Fitting an antibody Fv to a strand and helix surface of an acetyltransferase

The surface covered by the binder lay near the C-terminus of 2,3,4,5-tetrahydropyridine-2,6-dicarboxylate N-acetyltransferase. It consisted mainly of strands bearing hydrophobic and basic side chains, a loop carrying an arginine, and a helix rich in acidic residues. Nothing was measured: all structures and effects on binding were predicted by a model.

Target sequence: MMLSFSGKMPRDEGAVFVAANATVLGDVTLGRGVNIWYGAVLRADEGALILGENSNVQDNAVLHCDPGGQVVLGKNVTVGHSALVHGCTVGDNSLIGMHATILNHAVVGKNCIIGAGALVPEGMVIPDNSVAVGVPARVIKTIRDDQLAHNIENAKAYVEMGRQHAALGSHAEK

Starting Fv: VH: EVQLLESGGGLVQPGGSLRLSCAASGFKFRLSYMSWVRQAPGKGLEWVSAISAVEGKTYYADSVKGRFTISRDNSKNTLYLQMNSLRAEDTAVYYCAKTGFVYDYLAFWGQGTLVTVSS VL: DIQMTQSPSSLSASVGDRVTITCRASQSNDFMLNWYQQKPGKAPKLLIYAATELASGVPSRFSGSGSGTDFTLTISSLQPEDFATYYCQQDSEDSMTFGQGTKVEIK

The predicted pose of the binder on its target:
């Protein structure tokens, strides 16, 4: 469900799937290949949400920011099921594990993994090529080449799955 | 399901060579960080070698550097360990193991293959 | 390489006892500490990862604690199926060293 707020409407620049029960509100930019899954909430009511090419926001995930803030996702970013990405930046090819929380002014670099359930505190910087886990999150290792390949392939798989789910939007079952 | 099956173990003389194989199935082998771990009879576990998935970077325990070579054939879903200049202390059961995704623990292990180095 | 020292090398305990095994690393590096159980004739099985986290399917009587260089595996109430050798392991990217093992025997 695409909603305007305060005169700003989500800009769809080539998303392949936006679930009917997802909420996309306000100053949101959806890059080419972006896919937004069931029950996700992208609420840009006083700031901006910018989603780079081929990024996915999985079931029940939430993107939001404080007034004047923003969320910026690079390309090929995965936001796992029920993750909360709040007022922060996530670099290209990074994977945010399911149920993870990324707080205001945090920076997750390129090519990272944030483990399931992790909490990245306000203002924390996760360098490029990092694996970070825990509450609060800490960098435990440099990303392996197989982990990075998996992140990239996962994003591509979600683009294709998004196209398949978009095709379900026909009236075949109404 | 993940399955790892080692083969190629046997009896070999000191100074000899042997090649171990590990047949993998049930996962994307080409995207997996793989290790060999050995256990001498009645002794503890010793990590031997690992190989990365994409770049094929290899790592070795000091005890085997220069004598053992790890390799992989992604088209056959097979991991290899070439063992040269074998010594009696290389006698062990050799396990093939696969890491978890986020963490580096050894999530899946094969049944092992026995290598015996004796005169 | 990081040396991992386990204590004790073996122990005997009765069913229902609380069992504690310690593991000490020679230095504190960027690694996670893992615990494995191995029964005779079998491949090792992961019990604990990241020092404290139970692996899937592992009974809650197992727990891990510690940080830095000092780590502990605890079995709160020993069961007959817990006869095994236990290994700690550090999982550095380019080196993975095991402790020498602790054999747990029932009296």
């Amino acid at each position: 469900m695409m909603l305007s707020f305060s005169g700003k409407m989500p800009r769809d620049e080539g998303a392949v799937f936006v679930a009917a029960n997802a909420t996309v509100l306000g100053d949101v930019t959806l890059g080419r290949g972006v896919n937004i899954w069931y029950g996700a909430v992208l609420r840009a009511d006083e700031g901006a949400l910018i989603l780079g090419e081929n990024s996915n926001v999985q079931d029940n995930a939430v993107l939001h920011c404080d007034p004047g803030g923003q969320v910026v996702l690079g390309k090929n970013v995965t936001v796992g099921h029920s993750a909360l990405v709040h007022g922060c930046t996530v670099g290209d090819n990074s994977l945010i594990g399911m149920h993870a929380t990324i707080l205001n002014h945090a920076v997750v670099g390129k090519n990272c993994i944030i483990g399931a359930g992790a909490l990245v505190p306000e203002g924390m910087v996760i360098p490029d090529n990092s694996v970070a886990v825990g509450v609060p999150a800490r960098v435990i290792k440099t990303i392996r080449d197989d982990q990075l390949a998996h992140n990239i392939e996962n994003a591509k798989a979600y683009v294709e799955m998004g196209r398949q789910h978009a095709a379900l939007g026909s009236h075949a079952e109404k | 399901e993940v399955q790892l099956l080692e083969s190629g173990g046997g009896l070999v003389q000191p100074g000899g060579s042997l090649r171990l194989s590990c047949a993998a199935s049930g996962f994307k082998f080409r995207l997996s960080y793989m290790s060999w771990v050995r256990q001498a009879p009645g002794k503890g576990l010793e990590w031997v070698s690992a190989i990365s998935a994409v770049e094929g970077k290899t790592y070795y325990a000091d005890s085997v550097k220069g004598r053992f070579t790890i390799s992989r054939d992604n088209s056959k879903n097979t991991l290899y360990l070439q063992m040269n200049s074998l010594r009696a202390e290389d006698t062990a059961v050799y396990y093939c193991a696969k890491t978890g995704f986020v963490y580096d623990y050894l999530a899946f292990w094969g049944q092992g293959t026995l290598v015996t180095v004796s005169s | 390489d990081i040396q991992m020292t386990q204590s004790p090398s073996s122990l005997s305990a009765s069913v229902g006892d609380r069992v504690t095994i310690t593991c000490r690393a020679s230095q504190s590096n960027d690694f996670m500490l893992n615990w494995y159980q191995q029964k005779p004739g079998k491949a090792p099985k992961l019990l604990i990862y990241a020092a404290t986290e139970l692996a899937s399917g592992v009974p809650s009587r197992f727990s891990g604690s510690g940080s830095g260089t000092d780590f502990t595996l605890t079995i709160s109430s020993l069961q007959p199926e817990d006869f095994a050798t236990y290994y700690c392991q550090q999982d550095s990217e380019d080196s993975m060293t095991f402790g020498q093992g602790t054999k747990v025997e029932i009296k």

Binder residues carry the prefix H: or L: for the heavy or light chain, and target residues have no prefix. Numbering is sequential along each chain. Each trial modified the incumbent, the best design up to that point.

Trial 1 made the substitution H:R30H in CDR-H1, where the arginine formed a salt bridge with E153 on the helix. Predicted affinity rose, and the variant became the incumbent. The histidine hydrogen-bonded to E153, and neighboring H:L31 gained packing against A149. A more compact partner for E153 may have let the loop settle closer to the helix.

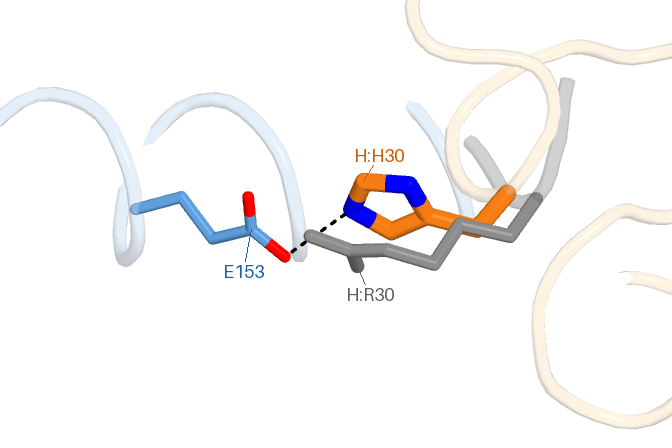
H:R30H beside E153, with the old side chain gray, the new one orange and target residues blue. The close-ups each come from a single predicted structure, whose polar contacts are dashed; the discussion ignores those that don't recur across predictions.

Trial 2 combined H:Y33L + H:E55S + L:M32H. The tyrosine lay against R144 in the target loop, the glutamate made a backbone hydrogen bond with D145 while holding a like charge near it, and the methionine grazed I140. The combination was computed to be favorable and was carried forward. H:L33 still rested on R144, H:S55 added a hydrogen bond to D145, and L:H32 bonded to the backbone of I140. R144 also gained contacts with H:Y103 and L:E93 while losing its bond to H:T99. Relief of charge repulsion was a plausible contributor, although no substitution was tested alone.

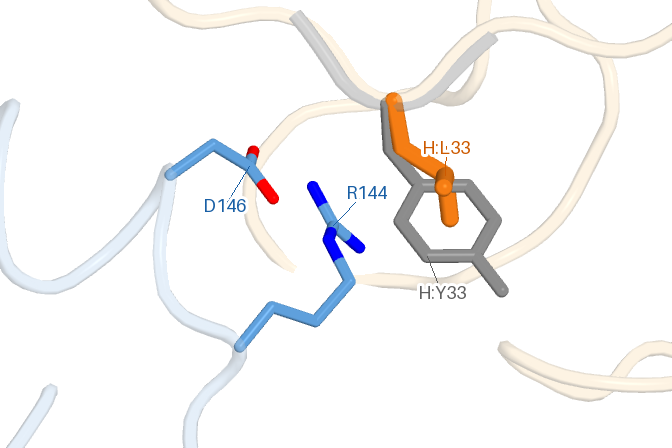
H:Y33L with R144 and D146.

Trial 3 introduced H:L31Y + H:F101L + H:Y103M + L:H32Q. H:L31 touched A149, H150 and E153, and L:H32 bonded to I140. In CDR-H3, H:F101 packed against I113, Q147 and H150, while H:Y103 covered V133 and I140. The variant was far inferior by the score. H:L101 retained packing only with H150, H:M103 reached only I140, H:Y31 lost A149, and L:Q32 shifted to K141. Removing both aromatic rings probably left hydrophobic surface poorly covered.

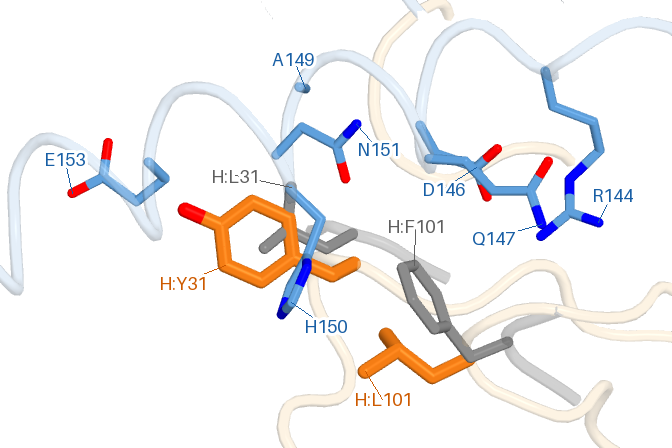
H:F101L + H:L31Y near Q147, A149, H150 and E153.

Trial 4 tested H:S52T + H:Y103F + H:D104E. The serine hydrogen-bonded to D145, the tyrosine lay on the strands, and the aspartate formed salt bridges with K141 and R144. The modelled interaction became much weaker. The ring packing and salt bridges survived, but H:T52 scarcely reached D145, and backbone hydrogen bonds from heavy positions 54, 100 and 103 disappeared. Even these conservative replacements seemed to disturb the fit of the loops.

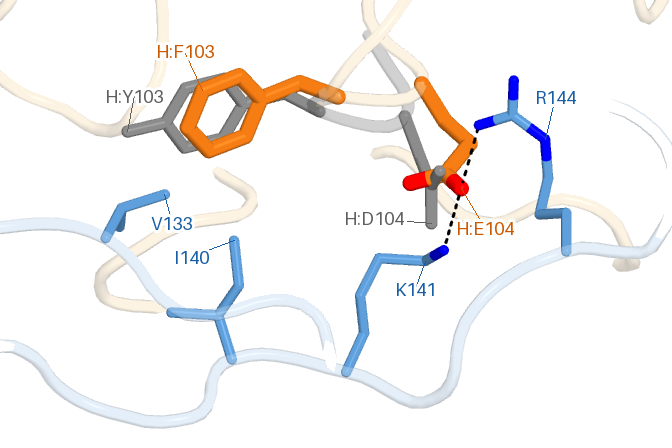
H:D104E + H:Y103F with V133, I140, K141 and R144.

Trial 5 made H:A53S + H:V54A + H:S55T + H:D104Y. In CDR-H2, the alanine touched D146 and the valine and serine held D145, while H:D104 paired with K141 and R144. The calculation strongly disfavored the variant and gave no reliable binding geometry. Tyrosine could not have preserved the salt bridges, but its share of the loss was unknown.

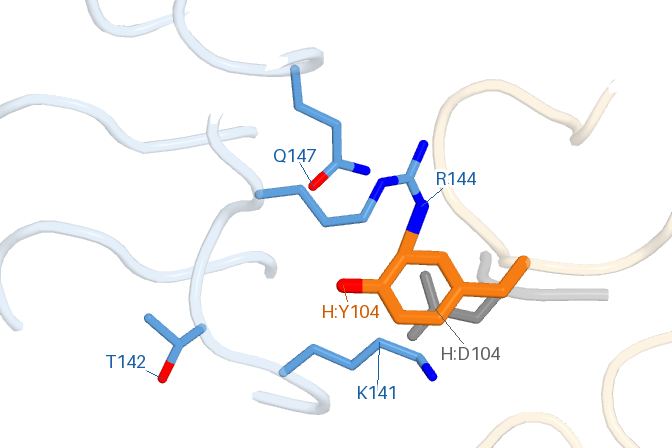
H:D104Y near K141, R144 and Q147.

Trial 6 combined H:L31R + H:V54K + H:G100Q. The leucine lay along the helix, the valine contacted D145, and the glycine made a backbone hydrogen bond with R144. Predicted affinity fell sharply, and the Fv could not be placed with confidence. Positive charges might seem suited to an acidic helix, but the longer side chains may have lacked room.

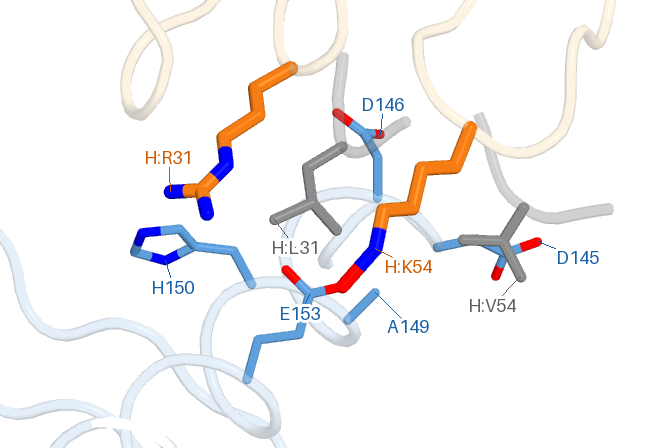
H:L31R + H:V54K near D145, D146, A149 and E153.

Trial 7 made the single substitution H:F101P. Besides packing against I113, Q147 and H150, the phenylalanine formed backbone hydrogen bonds with R144 and Q147. The change was computed to be highly unfavorable. Proline kept only the bond to Q147, and H:G100 and H:Y103 also lost their bonds to R144. With neither an aromatic ring nor a backbone NH, proline probably compromised both packing and loop shape.

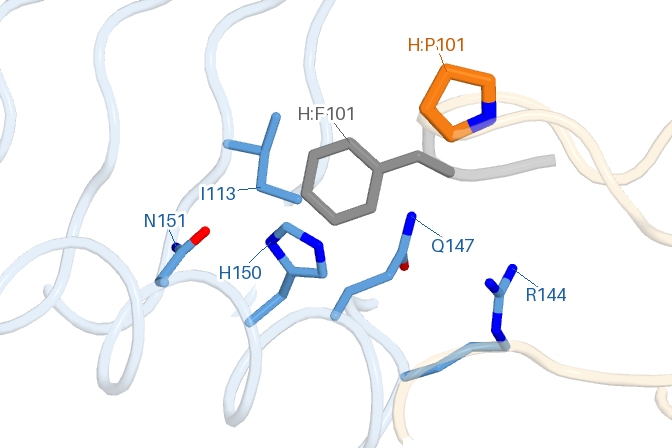
H:F101P among I113, R144, Q147 and H150.

Trial 8 introduced H:A53V + H:F101V + H:Y103L, replacing the alanine against D146 and the rings against I113, H150, V133 and I140. The design was far inferior by the score and had no dependable modelled arrangement. As in trial 3, aliphatic side chains may have been poor substitutes for the rings, although added bulk beside D146 could also have mattered.

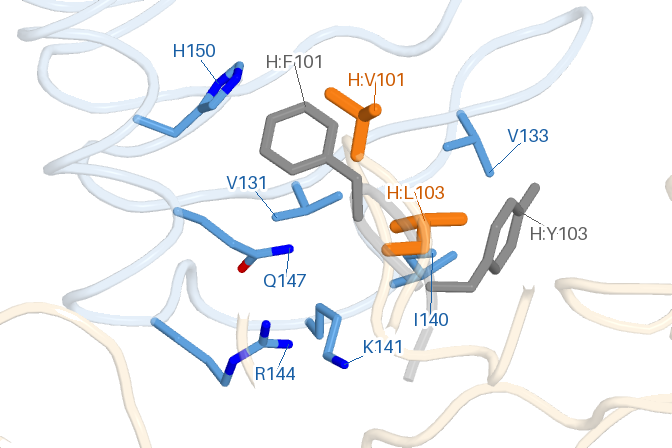
H:F101V + H:Y103L near V133, I140, Q147 and H150.

Trial 9 tested H:L31Y + H:L33F + H:G100Y + H:D104E. H:L31 touched the helix, and the other three original residues all contacted R144. The modelled interaction weakened greatly, leaving the new contacts uncertain. Every replacement was larger, so crowding around R144 was one possible cause.

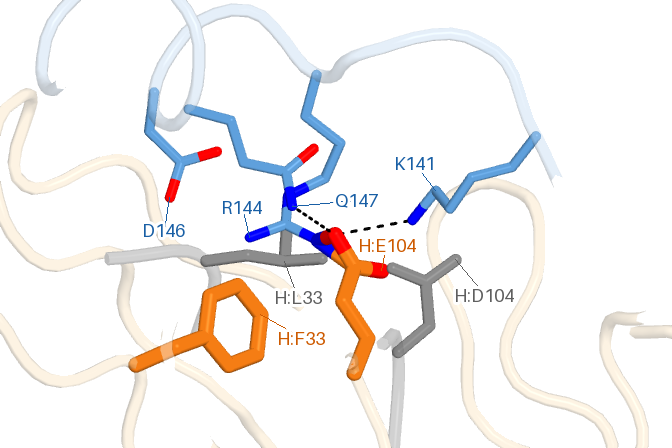
H:D104E + H:L33F with K141, R144, D146 and Q147.

Trial 10 made H:S52N at a serine that hydrogen-bonded to D145. Predicted affinity was essentially unchanged, and the incumbent was retained. Asparagine preserved the bond and added packing against D145, while L:F31 lost contact with V133. The position appeared to tolerate another small polar residue so long as the bond survived.

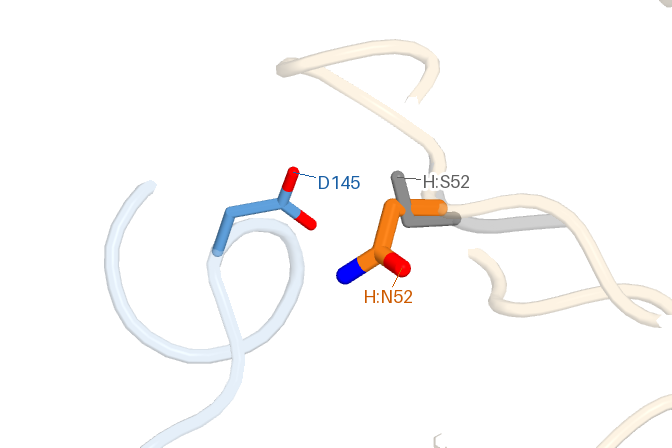
H:S52N beside D145.

Trial 11 made H:L31Q, replacing the leucine that lay across A149, H150 and E153. The substitution was strongly disfavored by the calculation. Glutamine kept H150 and hydrogen-bonded to E153, but no longer packed against A149 or E153. The H:Y103 bond to R144 and the L:F31 contact with V133 were also lost. A new hydrogen bond apparently did not repay the loss of nonpolar packing on the helix.

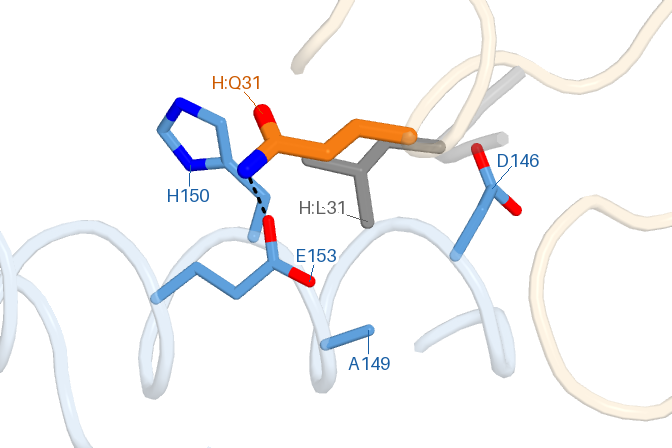
H:L31Q with D146, A149, H150 and E153.

Trial 12 changed consecutive CDR-H1 residues with H:L31T + H:S32N + H:L33F. The leucines rested on the helix and R144, respectively, and the serine just brushed D146. Predicted affinity dropped steeply. No trustworthy structure of the complex emerged, so contacts could not explain the result.

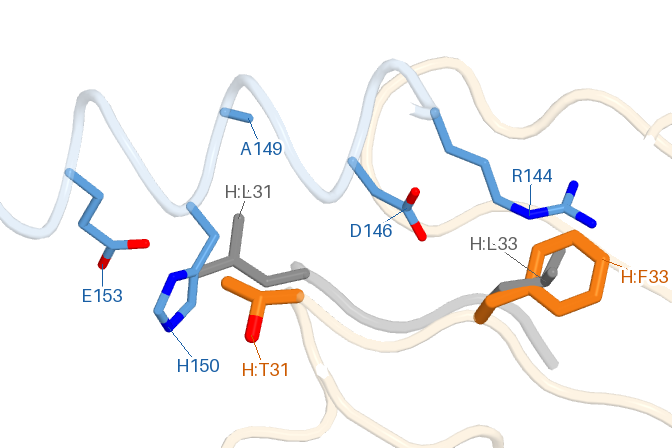
H:L31T + H:L33F near R144, A149, H150 and E153.

Trial 13 combined H:A107E + L:N29I + L:F31E + L:S95P. Of the original residues, only L:F31 in CDR-L1 touched the target consistently, lying against V133, R138 and I140. The variant was superior by the score and became the incumbent. L:E31 formed a salt bridge with R138, L:H32 gained packing against I140, and L:D91 engaged K141 through a salt bridge and a backbone hydrogen bond. In exchange, H:Y103 and L:E93 lost contacts with R144, and H:D104 lost its packing against K141. Better charge pairing with the basic strand residues probably helped, although the other three substitutions could have acted without steady contact.

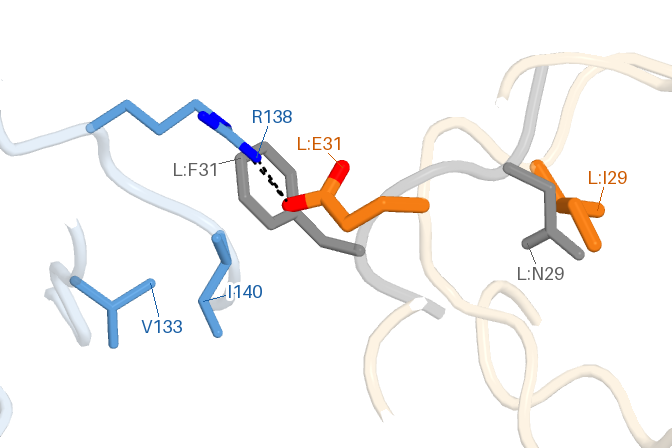
L:F31E + L:N29I with V133, R138 and I140.

Trial 14 introduced H:L31Y + H:S52L + H:T99I. The leucine packed along the helix, the serine bonded to D145, and the threonine lay at the edge of R144. The set was computed to be very unfavorable. Tyrosine kept the helix contacts, but H:L52 only pressed against D145, and H:I99 made no stable contact. The bonds from H:H30 to E153 and from H:F101 to R144 vanished, as did H:A53 packing against D146. Covering a carboxylate with a nonpolar group was one likely cost.

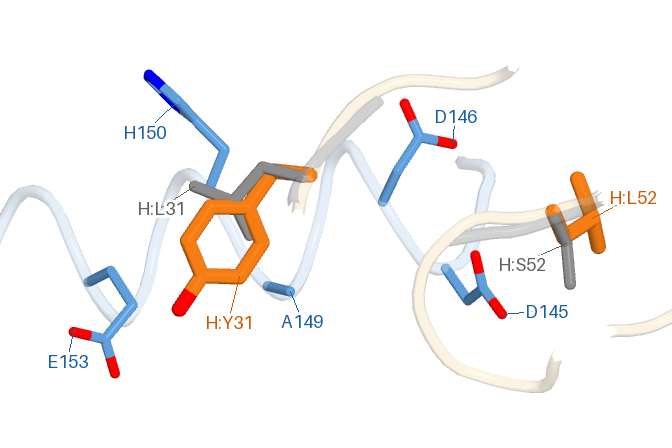
H:L31Y + H:S52L near D145, A149, H150 and E153.

Trial 15 isolated H:F101L, again replacing the ring that met I113, Q147 and H150. The modelled interaction became weaker. Leucine kept its packing against H150 and the backbone bond to Q147, but lost the other packing and the bond to R144. Hydrophobicity alone seemed insufficient at a site that suited the breadth of a phenyl ring.

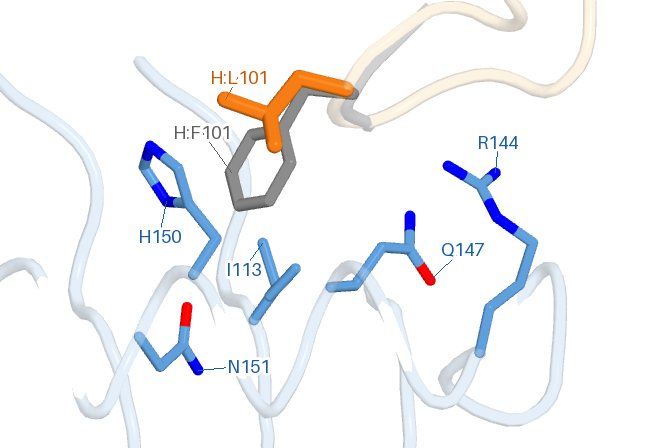
H:F101L among I113, R144, Q147 and H150.

Trial 16 tested H:L31R + H:F101T + H:Y103A, at residues that together covered the helix, I113, V133 and I140. Predicted affinity fell a long way, and the binding geometry was unresolved. Loss of so much nonpolar surface was a reasonable explanation, though the individual effects could not be separated.

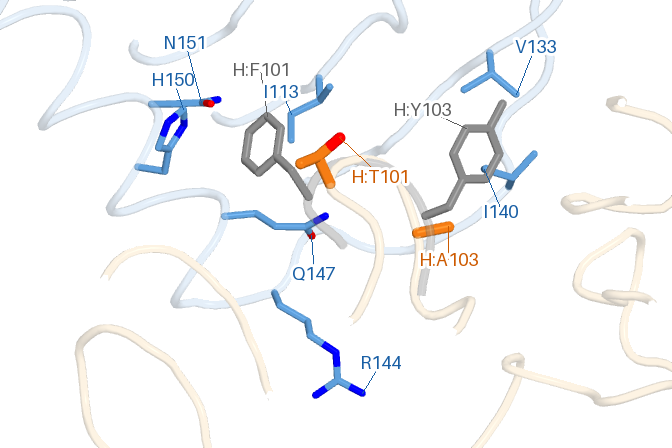
H:F101T + H:Y103A near I113, V133, I140 and H150.

The best design was therefore the product of trial 13, which was far superior to the starting Fv by the score. It carried H:R30H + H:Y33L + H:E55S + H:A107E + L:N29I + L:F31E + L:M32H + L:S95P, and its interface was predicted with confidence.

Final Fv: VH: EVQLLESGGGLVQPGGSLRLSCAASGFKFHLSLMSWVRQAPGKGLEWVSAISAVSGKTYYADSVKGRFTISRDNSKNTLYLQMNSLRAEDTAVYYCAKTGFVYDYLEFWGQGTLVTVSS VL: DIQMTQSPSSLSASVGDRVTITCRASQSIDEHLNWYQQKPGKAPKLLIYAATELASGVPSRFSGSGSGTDFTLTISSLQPEDFATYYCQQDSEDPMTFGQGTKVEIK

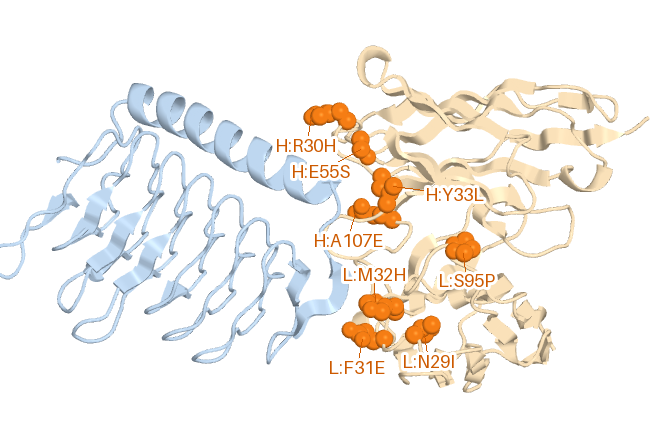
The whole final complex, with the target pale blue, the binder pale orange and side chains that differ from the start as orange spheres.

The predictions favored a binder with nonpolar packing set among well-matched polar contacts. Single substitutions gave the clearest support for phenylalanine at H:101 against I113, Q147 and H150, leucine at H:31 along the helix, and histidine at H:30 beside E153. At H:52, either serine or asparagine served as a hydrogen-bond partner for D145. Evidence from combined substitutions was less direct. It pointed to tyrosine at H:103 over V133 and I140, glycine at H:100 and leucine at H:33 beside R144, a neutral serine at H:55, and histidine at L:32 against I140. It also favored acidic residues at H:104, L:31 and L:91 facing the basic group of R138, K141 and R144.

The calculations disfavored proline or leucine at H:101 and glutamine at H:31, along with combinations that removed the CDR-H3 rings, added bulk around R144 or gave up hydrogen bonds to D145.